Single and combined changes to a nanobody against a Rhipicephalus NTF2-related export protein

The target was the NTF2-related export protein from Rhipicephalus.

Target sequence: MAGLRGPDARFHQQADQATKAGEDFARLFYDTLEKRRHLLGNFFLDTANLVWNGNPYCTKEAIGRFYESLPACQTDVICADAQPFRGEFVQGQTAIHVVVAGQIKFSGKRWVPYTESFVLTAQDNVWKIAVDTFRFQEPAPM

Starting nanobody, numbered sequentially rather than by an antibody scheme: QVQLQESGGGLVQAGGSLRLSCAASGNISLAINTGWYRQAPGKEREFVAAIDMMGETKYADSVKGRFTISRDNAKNTVYLQMNSLKPEDTAVYYCASLLLEYWGQGTQVTVSS

This is the structural model for those sequences.
């Protein structure tokens, strides 16, 4: 376990904490998408950007309307990884990058694999999505 | 539905201590942005303490050094340890899932002189 003593151990502990937090965030996001979609907009900063399968949506309001326009769905998260951005890269911002690989099934359609990434940052002690990128890993089912 | 449940309130003498707990039903992680607020009779609800998903804490000036927010992720529970209680701490205390904007029912804390 080289490099896990002293300063290195504290850095790795913080990275492990961010990984766990990002995974928990992603699972809450998909549970909300499936069961409480009207609340999904709360996950986004007012100024957030979404690119959903190549289509851009800006602002919390537009993103929320977009998600509400989608059919009912189920998700199955296969894995999620997360790591914090180092402070020197994001100048005074605390941010976490989350990457999810999973499968999604819209009502009446087959399961389709997808990848999604989030950049999270804190606003008034609440972590929210600043950037969201979603991509089907096969031709879109709709 | 999702419910947040506070517990641990009660009547205590000034200078005493209480520990409040907040638990969530359903598939809701309290590791994501949880806070404590309080409302005294005739006053607006006010911020007390918050802990974010990275473990960073924030406190109202009126409780700094006396109250400690903490989280047990394995139990999906958030705590508020209240020490050196004063009569002005008397209020209904609420926990909140700040991201989902869900609130608990509240637990009464009464600090007698």
């Amino acid at each position: 376990m080289a490099g896990l003593r002293g300063p290195d151990a504290r850095f790795h502990q913080q990275a492990d904490q961010a990984t766990k937090a990002g995974e928990d965030f992603a699972r809450l996001f998909y549970d909300t998408l499936e069961k409480r979609r009207h609340l999904l907009g709360n996950f986004f900063l007012d100024t957030a950007n979404l690119v959903w399968n190549g289509n851009p949506y800006c602002t919390k309001e537009a993103i929320g309307r977009f998600y509400e326009s989608l059919p009912a769905c189920q998700t199955d998260v296969i894995c999620a990884d997360a790591q914090p951005f180092r402070g020197e890269f994001v100048q005074g911002q605390t941010a976490i990058h989350v990457v999810v690989a999973g499968q999604i099934k819209f009502s009446g359609k087959r399961w389709v694999p997808y990848t999604e990434s989030f950049v999270l940052t804190a606003q008034d002690n609440v972590w929210k999505i600043a950037v969201d990128t979603f991509r089907f890993q096969e031709p879109a089912p709709m | 539905q999702v419910q947040l449940q506070e517990s641990g309130g009660g009547l205590v003498q000034a200078g005493g201590s209480l520990r409040l707990s907040c638990a969530a039903s359903g598939n809701i992680s309290l590791a994501i942005n949880t806070g404590w607020y309080r409302q005294a009779p005739g006053k607006e609800r006010e911020f007390v303490a918050a802990i974010d998903m990275m473990g960073e804490t924030k406190y109202a000036d009126s409780v700094k050094g006396r109250f400690t927010i903490s989280r047990d992720n394995a139990k999906n529970t958030v705590y508020l340890q209240m020490n050196s209680l004063k009569p002005e701490d008397t209020a209904v205390y609420y926990c909140a899932s700040l991201l989902l904007e869900y609130w608990g029912q509240g637990t009464q804390v009464t600090v007698s002189s």

All structures and binding outcomes described here were predicted by a computer model rather than measured.

The first design made the change I32V in the binder's CDR1, where Ile32 lay against Asp24, Phe25 and Leu28 on a target helix. Predicted affinity was higher. Valine reached the same residues with one carbon fewer, so the contacts did not explain the gain, although a shorter hydrophobic side chain may have fitted more easily against the helix. I32V became part of the baseline, the best design so far, on which each new design was built and against which it was compared.

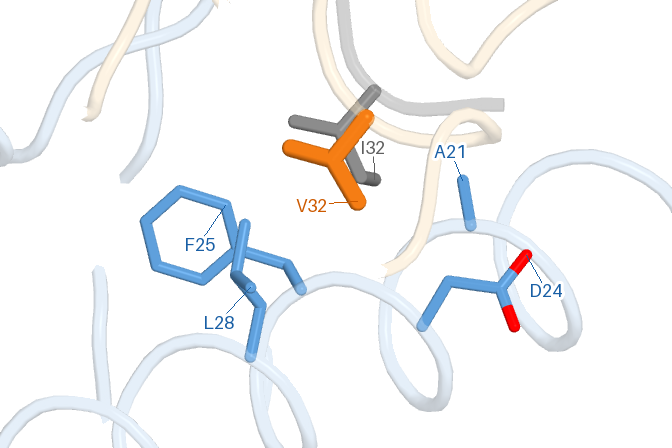
I32V beside target Asp24, Phe25 and Leu28, with the old side chain in gray, the new one in orange and the target's residues in blue. Throughout, dashed lines are the polar contacts of just the one model drawn; the discussion ignores those that don't recur across predictions.

Next came M54F in CDR2. The binder's Met54 rested on a largely nonpolar patch formed by the target's Gln17, Ala18, Ile96 and Trp127. Predicted affinity was about the same. Phenylalanine kept those contacts and also reached Ala21, suggesting that the patch could accept an aromatic ring as readily as a flexible methionine. The baseline was left as it was.

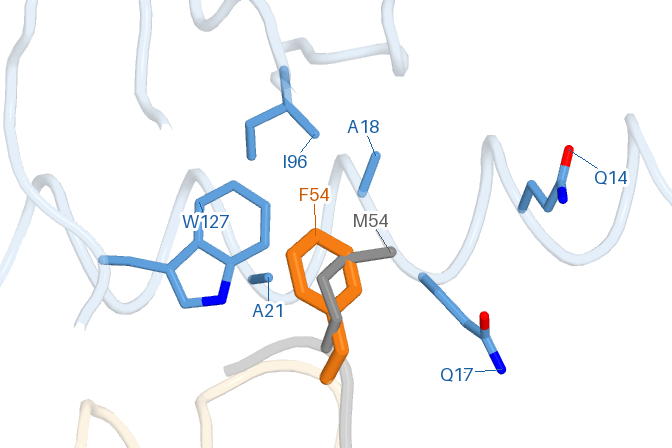
M54F with target Gln17, Ala18, Ala21, Ile96 and Trp127.

N27L+N33P replaced two asparagines in CDR1. The binder's Asn27 formed a hydrogen bond with target Asp31, while its Asn33 touched target Val126 and Trp127 and hydrogen-bonded to the Trp127 backbone. This design had a far lower predicted affinity. No reliable binding pose emerged, so its contacts could not be read. Neither new side chain can donate a hydrogen bond, and proline also restricts the backbone, so either change could have been responsible. Both were discarded.

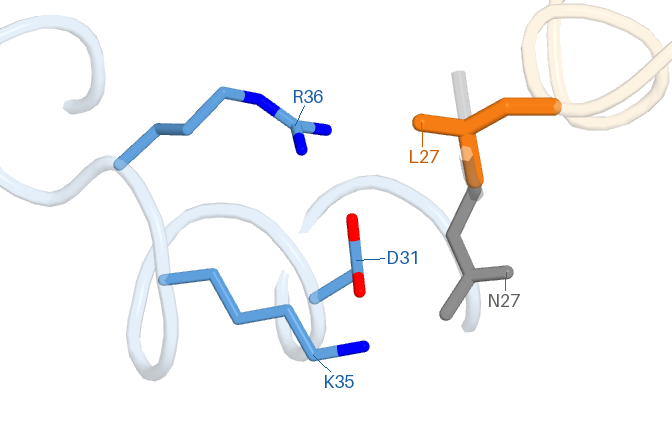
N27L near target Asp31, Lys35 and Arg36.

M54T returned to the binder methionine that spanned target Gln17, Ala18, Ile96 and Trp127. Predicted affinity was lower. Threonine retained only the contact with Trp127, and a new contact between binder Leu99 and target Val126 did not make up the difference. A short, polar side chain probably left too much of the patch uncovered, and the change was dropped.

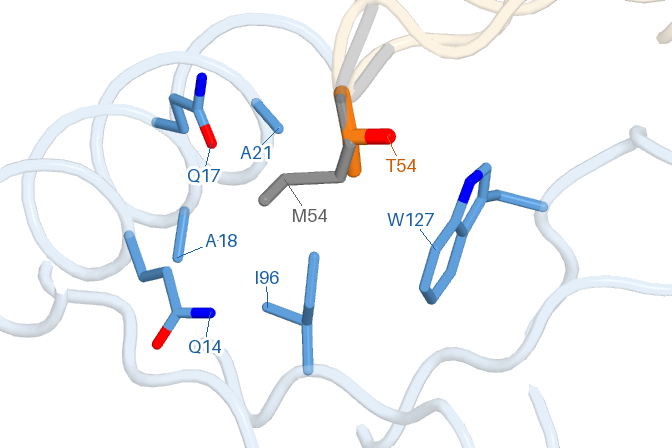
M54T with target Gln17, Ala18, Ile96 and Trp127.

K58Q+L99F altered both CDR2 and CDR3. The binder's Lys58 made a salt bridge with target Asp124 and touched Asn125, and its Leu99 sat against target Phe25, Phe43 and Lys128. Predicted affinity fell a long way. Gln58 still touched Asn125 but had no charge to pair with Asp124. Phe99 added contacts with target Leu28 and Trp127, yet the binder's Val32 lost target Phe25 and its Val2 lost target Arg36. The missing salt bridge, crowding by the larger ring, or both may have been the cause. Neither change was kept.

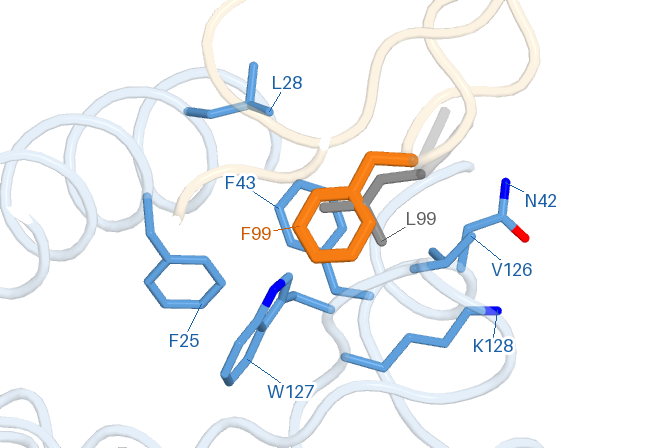
L99F among target Phe25, Leu28, Phe43, Trp127 and Lys128.

I51R+D52R placed two arginines side by side in CDR2. The binder's Ile51 had no consistent contact with the target, whereas its Asp52 touched target Asn125 and Trp127 and formed a hydrogen bond with the latter. The model predicted lower affinity. Arg51 likewise made no lasting contact, and Arg52 bonded to the backbone of target Asp124 while lying along Asn125, Val126 and Trp127. The binder's Glu56 took over the hydrogen bond to Trp127, but its Asn33 no longer packed on that residue and its Lys58 left Asn125. This rearrangement may have been a poorer fit, or losing the hydrophobic Ile51 may have unsettled the nanobody itself. The pair was set aside.

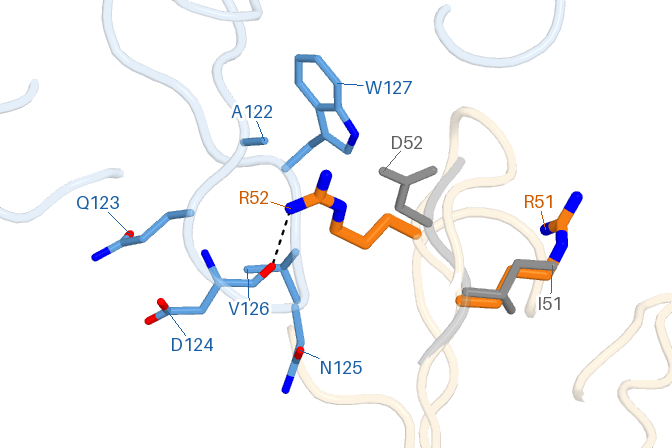
D52R and I51R beside target Asp124, Asn125, Val126 and Trp127.

E56R reversed a charge in CDR2, where the binder's Glu56 had a backbone hydrogen bond with target Asn125. Predicted affinity was essentially unchanged. Arginine only grazed target Thr94, Ala122, Asn125 and Trp127, which suggested that charge mattered little at this position. The baseline kept its glutamate.

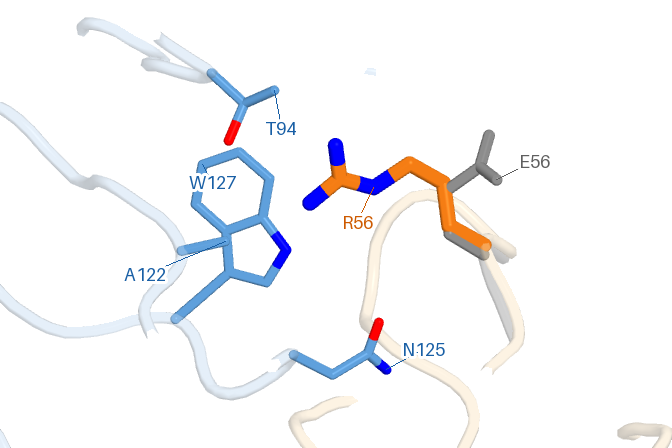
E56R near target Thr94, Ala122, Asn125 and Trp127.

S29T added a methyl group to the binder's Ser29, a CDR1 residue that only brushed target Asp24 and Leu28. There was no clear difference in predicted affinity. Threonine settled against Leu28, while the binder's Leu99 exchanged target Phe25 for Val126 and its Val2 lost target Arg36. These small gains and losses may have cancelled out, and the change was not adopted.

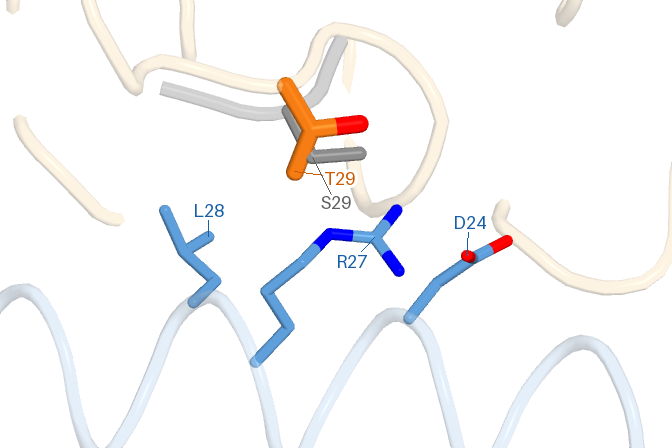
S29T with target Asp24, Arg27 and Leu28.

In A31P+L99D, the binder residues replaced were Ala31, which touched target Asp24, and Leu99, which touched target Phe25, Phe43 and Lys128. Predicted affinity was much lower. Pro31 and Asp99 made only glancing contacts, and the binder's Val32 and Met53 both came away from target Phe25. Burying a carboxylate beside aromatic rings is costly because it must shed water, making Asp99 a plausible cause, though proline could also have distorted CDR1. Both changes were rejected.

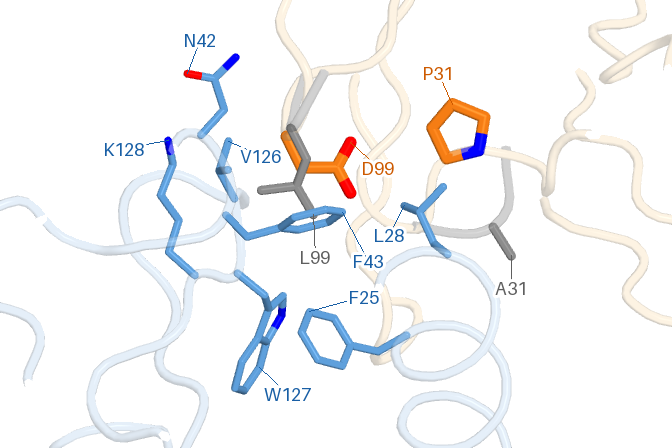
L99D and A31P, with target Phe25, Leu28, Phe43 and Lys128.

A50T+M54F combined two CDR2 changes. The binder's Ala50 scarcely reached target Asn125, and its Met54 covered target Gln17, Ala18, Ile96 and Trp127. Predicted affinity rose. Thr50 formed a hydrogen bond with Asn125, and Phe54 again extended to Ala21. Since M54F alone had made little difference, the gain probably came from the threonine's new hydrogen bond, though the changes may have depended on each other. Both joined I32V in the baseline.

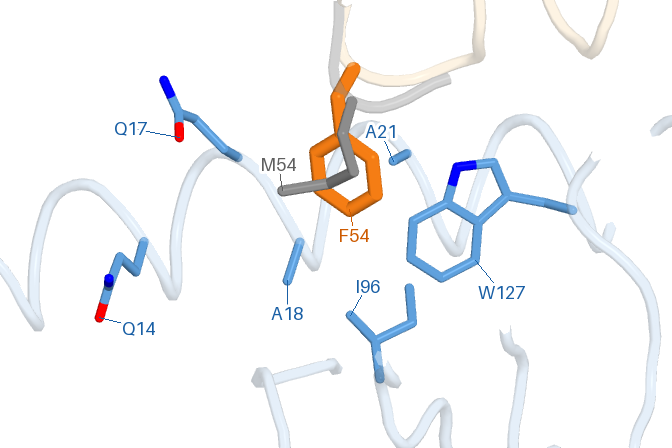
M54F with target Gln17, Ala18, Ala21, Ile96 and Trp127.

G26F+N27I made the start of CDR1 more hydrophobic. The binder's Gly26 had no regular target contact, and in this baseline its Asn27 only skimmed target Asp31 and Lys35. The result was a far lower predicted affinity. Phe26 found no partner, Ile27 stayed at the fringe of the same charged residues, and the binder's Phe54 lost target Gln17. These contacts did not account for so large a drop. Glycine and asparagine can adopt backbone shapes that other residues resist, so the loop may have been strained. The baseline stood.

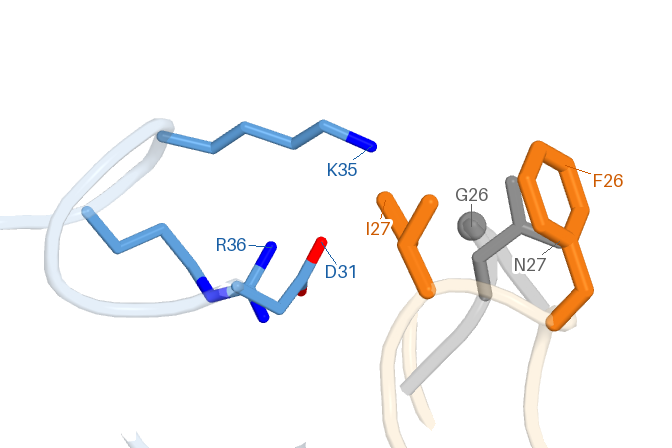
N27I and G26F near target Asp31, Lys35 and Arg36.

E56R+L98I paired the earlier charge reversal with a CDR3 change. The binder's Glu56 was by then in only faint contact with target Asn125, and its Leu98 rested on target Val126. This design had higher predicted affinity. Ile98 remained on Val126, and Arg56 made a backbone hydrogen bond with Asn125. Nearby, the binder's Thr50 gained a backbone hydrogen bond with Asn125, its Asp52 packed against that residue, and its Lys58 met target Asp124. CDR2 thus seemed to sit more snugly on this target loop. E56R had been neutral on an earlier baseline and L98I was not tried alone, so the credit could not be divided. Both were carried forward.

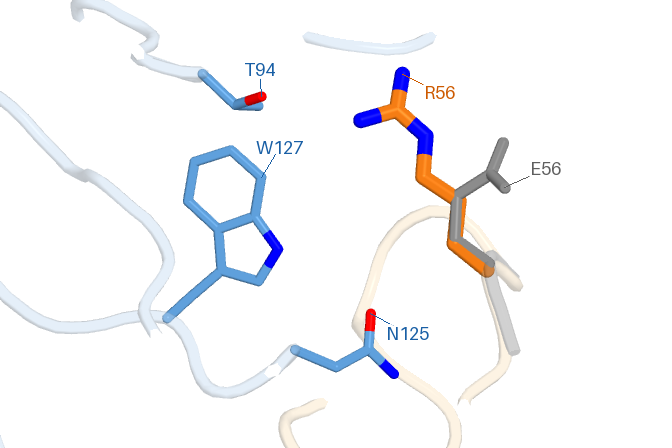
E56R with target Thr94, Asn125 and Trp127.

F54L+L99E changed two hydrophobic binder residues. Phe54 covered target Gln17, Ala18, Ala21, Ile96 and Trp127, while Leu99 touched target Phe25, Phe43 and Lys128 and had a backbone hydrogen bond with Asn42. Predicted affinity dropped. Leu54 no longer reached Ala18 or Ala21. Glu99 kept Phe43 and the backbone bond and picked up target Leu28, but lost Phe25 and Lys128. The binder's Met53 gained target Leu120, while the recently gained contacts of its Thr50 and Lys58 disappeared. Thinner coverage of either nonpolar site could explain the result, and neither change was retained.

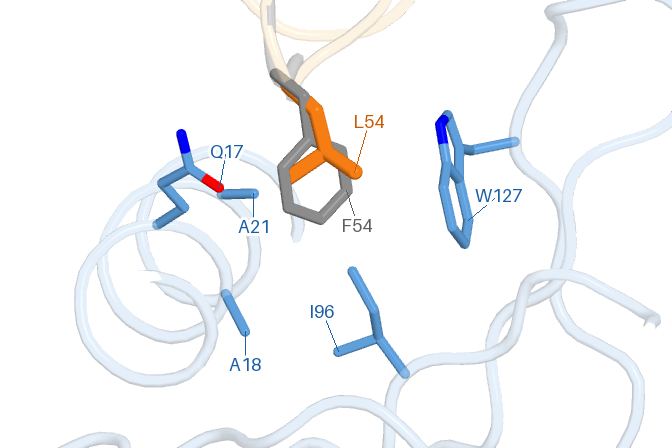
F54L with target Gln17, Ala18, Ala21, Ile96 and Trp127.

F54E+T57Y replaced the same binder phenylalanine, which stretched from the target helix bearing Gln17, Ala18 and Ala21 to Ile96 and Trp127, along with binder Thr57, which hardly touched target Asn125. Predicted affinity was far lower. Glu54 held on to Ile96 and Trp127 but lost the helix, and Tyr57 stayed marginal, although the binder's Ile28 newly met target Leu28. A charge on the nonpolar patch was the likelier cause, in keeping with the effect of polar threonine there, but T57Y was not tested separately. The design was discarded.

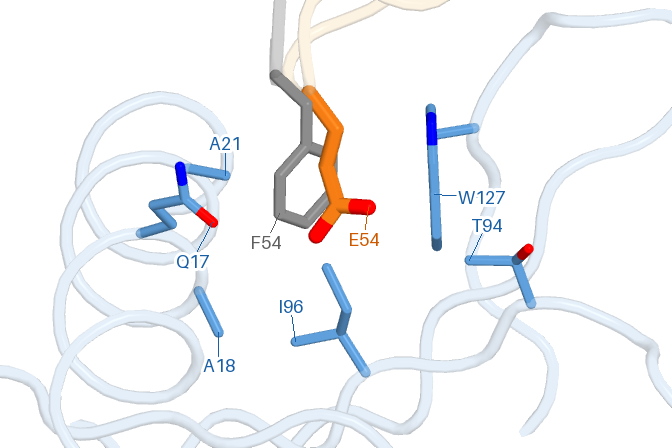
F54E with target Gln17, Ala18, Ala21, Ile96 and Trp127.

R56I replaced the binder's Arg56, which had a backbone hydrogen bond with target Asn125. Predicted affinity stayed about level. Isoleucine preserved that bond, although the binder's Thr50 lost its backbone bond to Asn125 and its Lys58 no longer packed on target Asp124. With acidic, basic and hydrophobic residues performing similarly, position 56 appeared to depend little on its side chain. Arg56 remained in the baseline.

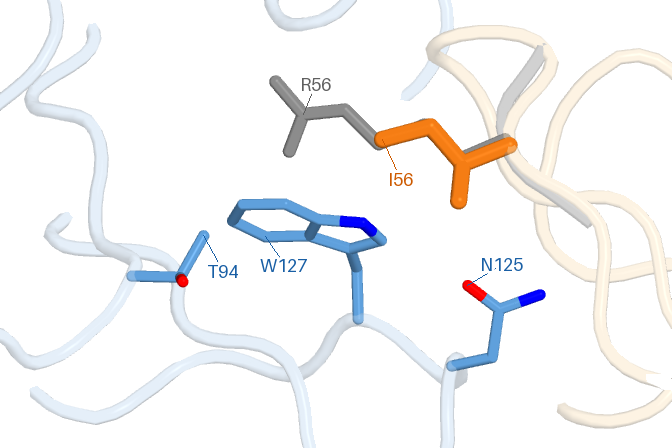
R56I near target Thr94, Asn125 and Trp127.

The best design overall was I32V+A50T+M54F+E56R+L98I. Its predicted affinity was far higher than that of the starting nanobody, and its interface was modelled with confidence.

Final sequence: QVQLQESGGGLVQAGGSLRLSCAASGNISLAVNTGWYRQAPGKEREFVATIDMFGRTKYADSVKGRFTISRDNAKNTVYLQMNSLKPEDTAVYYCASILLEYWGQGTQVTVSS

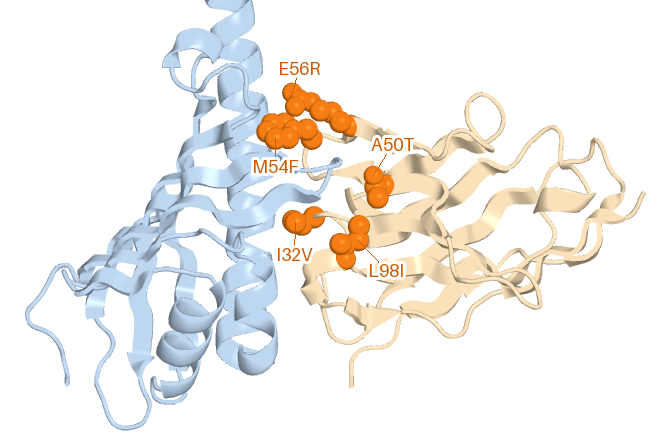
The whole final complex, with the target in pale blue, the binder in pale orange and the side chains that differ from the start as orange spheres.

The predictions favored a binder that covered this target's nonpolar surfaces with hydrophobic side chains of suitable size. That meant valine at binder position 32 against target Phe25 and Leu28, phenylalanine or methionine at 54 over target Ala18, Ile96 and Trp127, and leucine at 99 against target Phe25 and Phe43. Isoleucine at 98 sat on target Val126. The binder's Met53, Leu100 and Tyr102 completed the packing but were never varied.

Along the target stretch from Asp124 to Trp127, the predictions favored polar partners: binder Asn33 and Asp52 hydrogen-bonded to Trp127, Thr50 hydrogen-bonded to Asn125, and Lys58 paired with Asp124. Position 56 tolerated varied chemistry. The clearest thing to avoid was a small polar residue at 54. Predicted affinity was also lower in designs with acidic residues at 54 or 99, a bulkier ring at 99, arginines at 51 and 52, prolines in CDR1, or hydrophobic replacements for Gly26 and Asn27, although each of these was tested only alongside another change.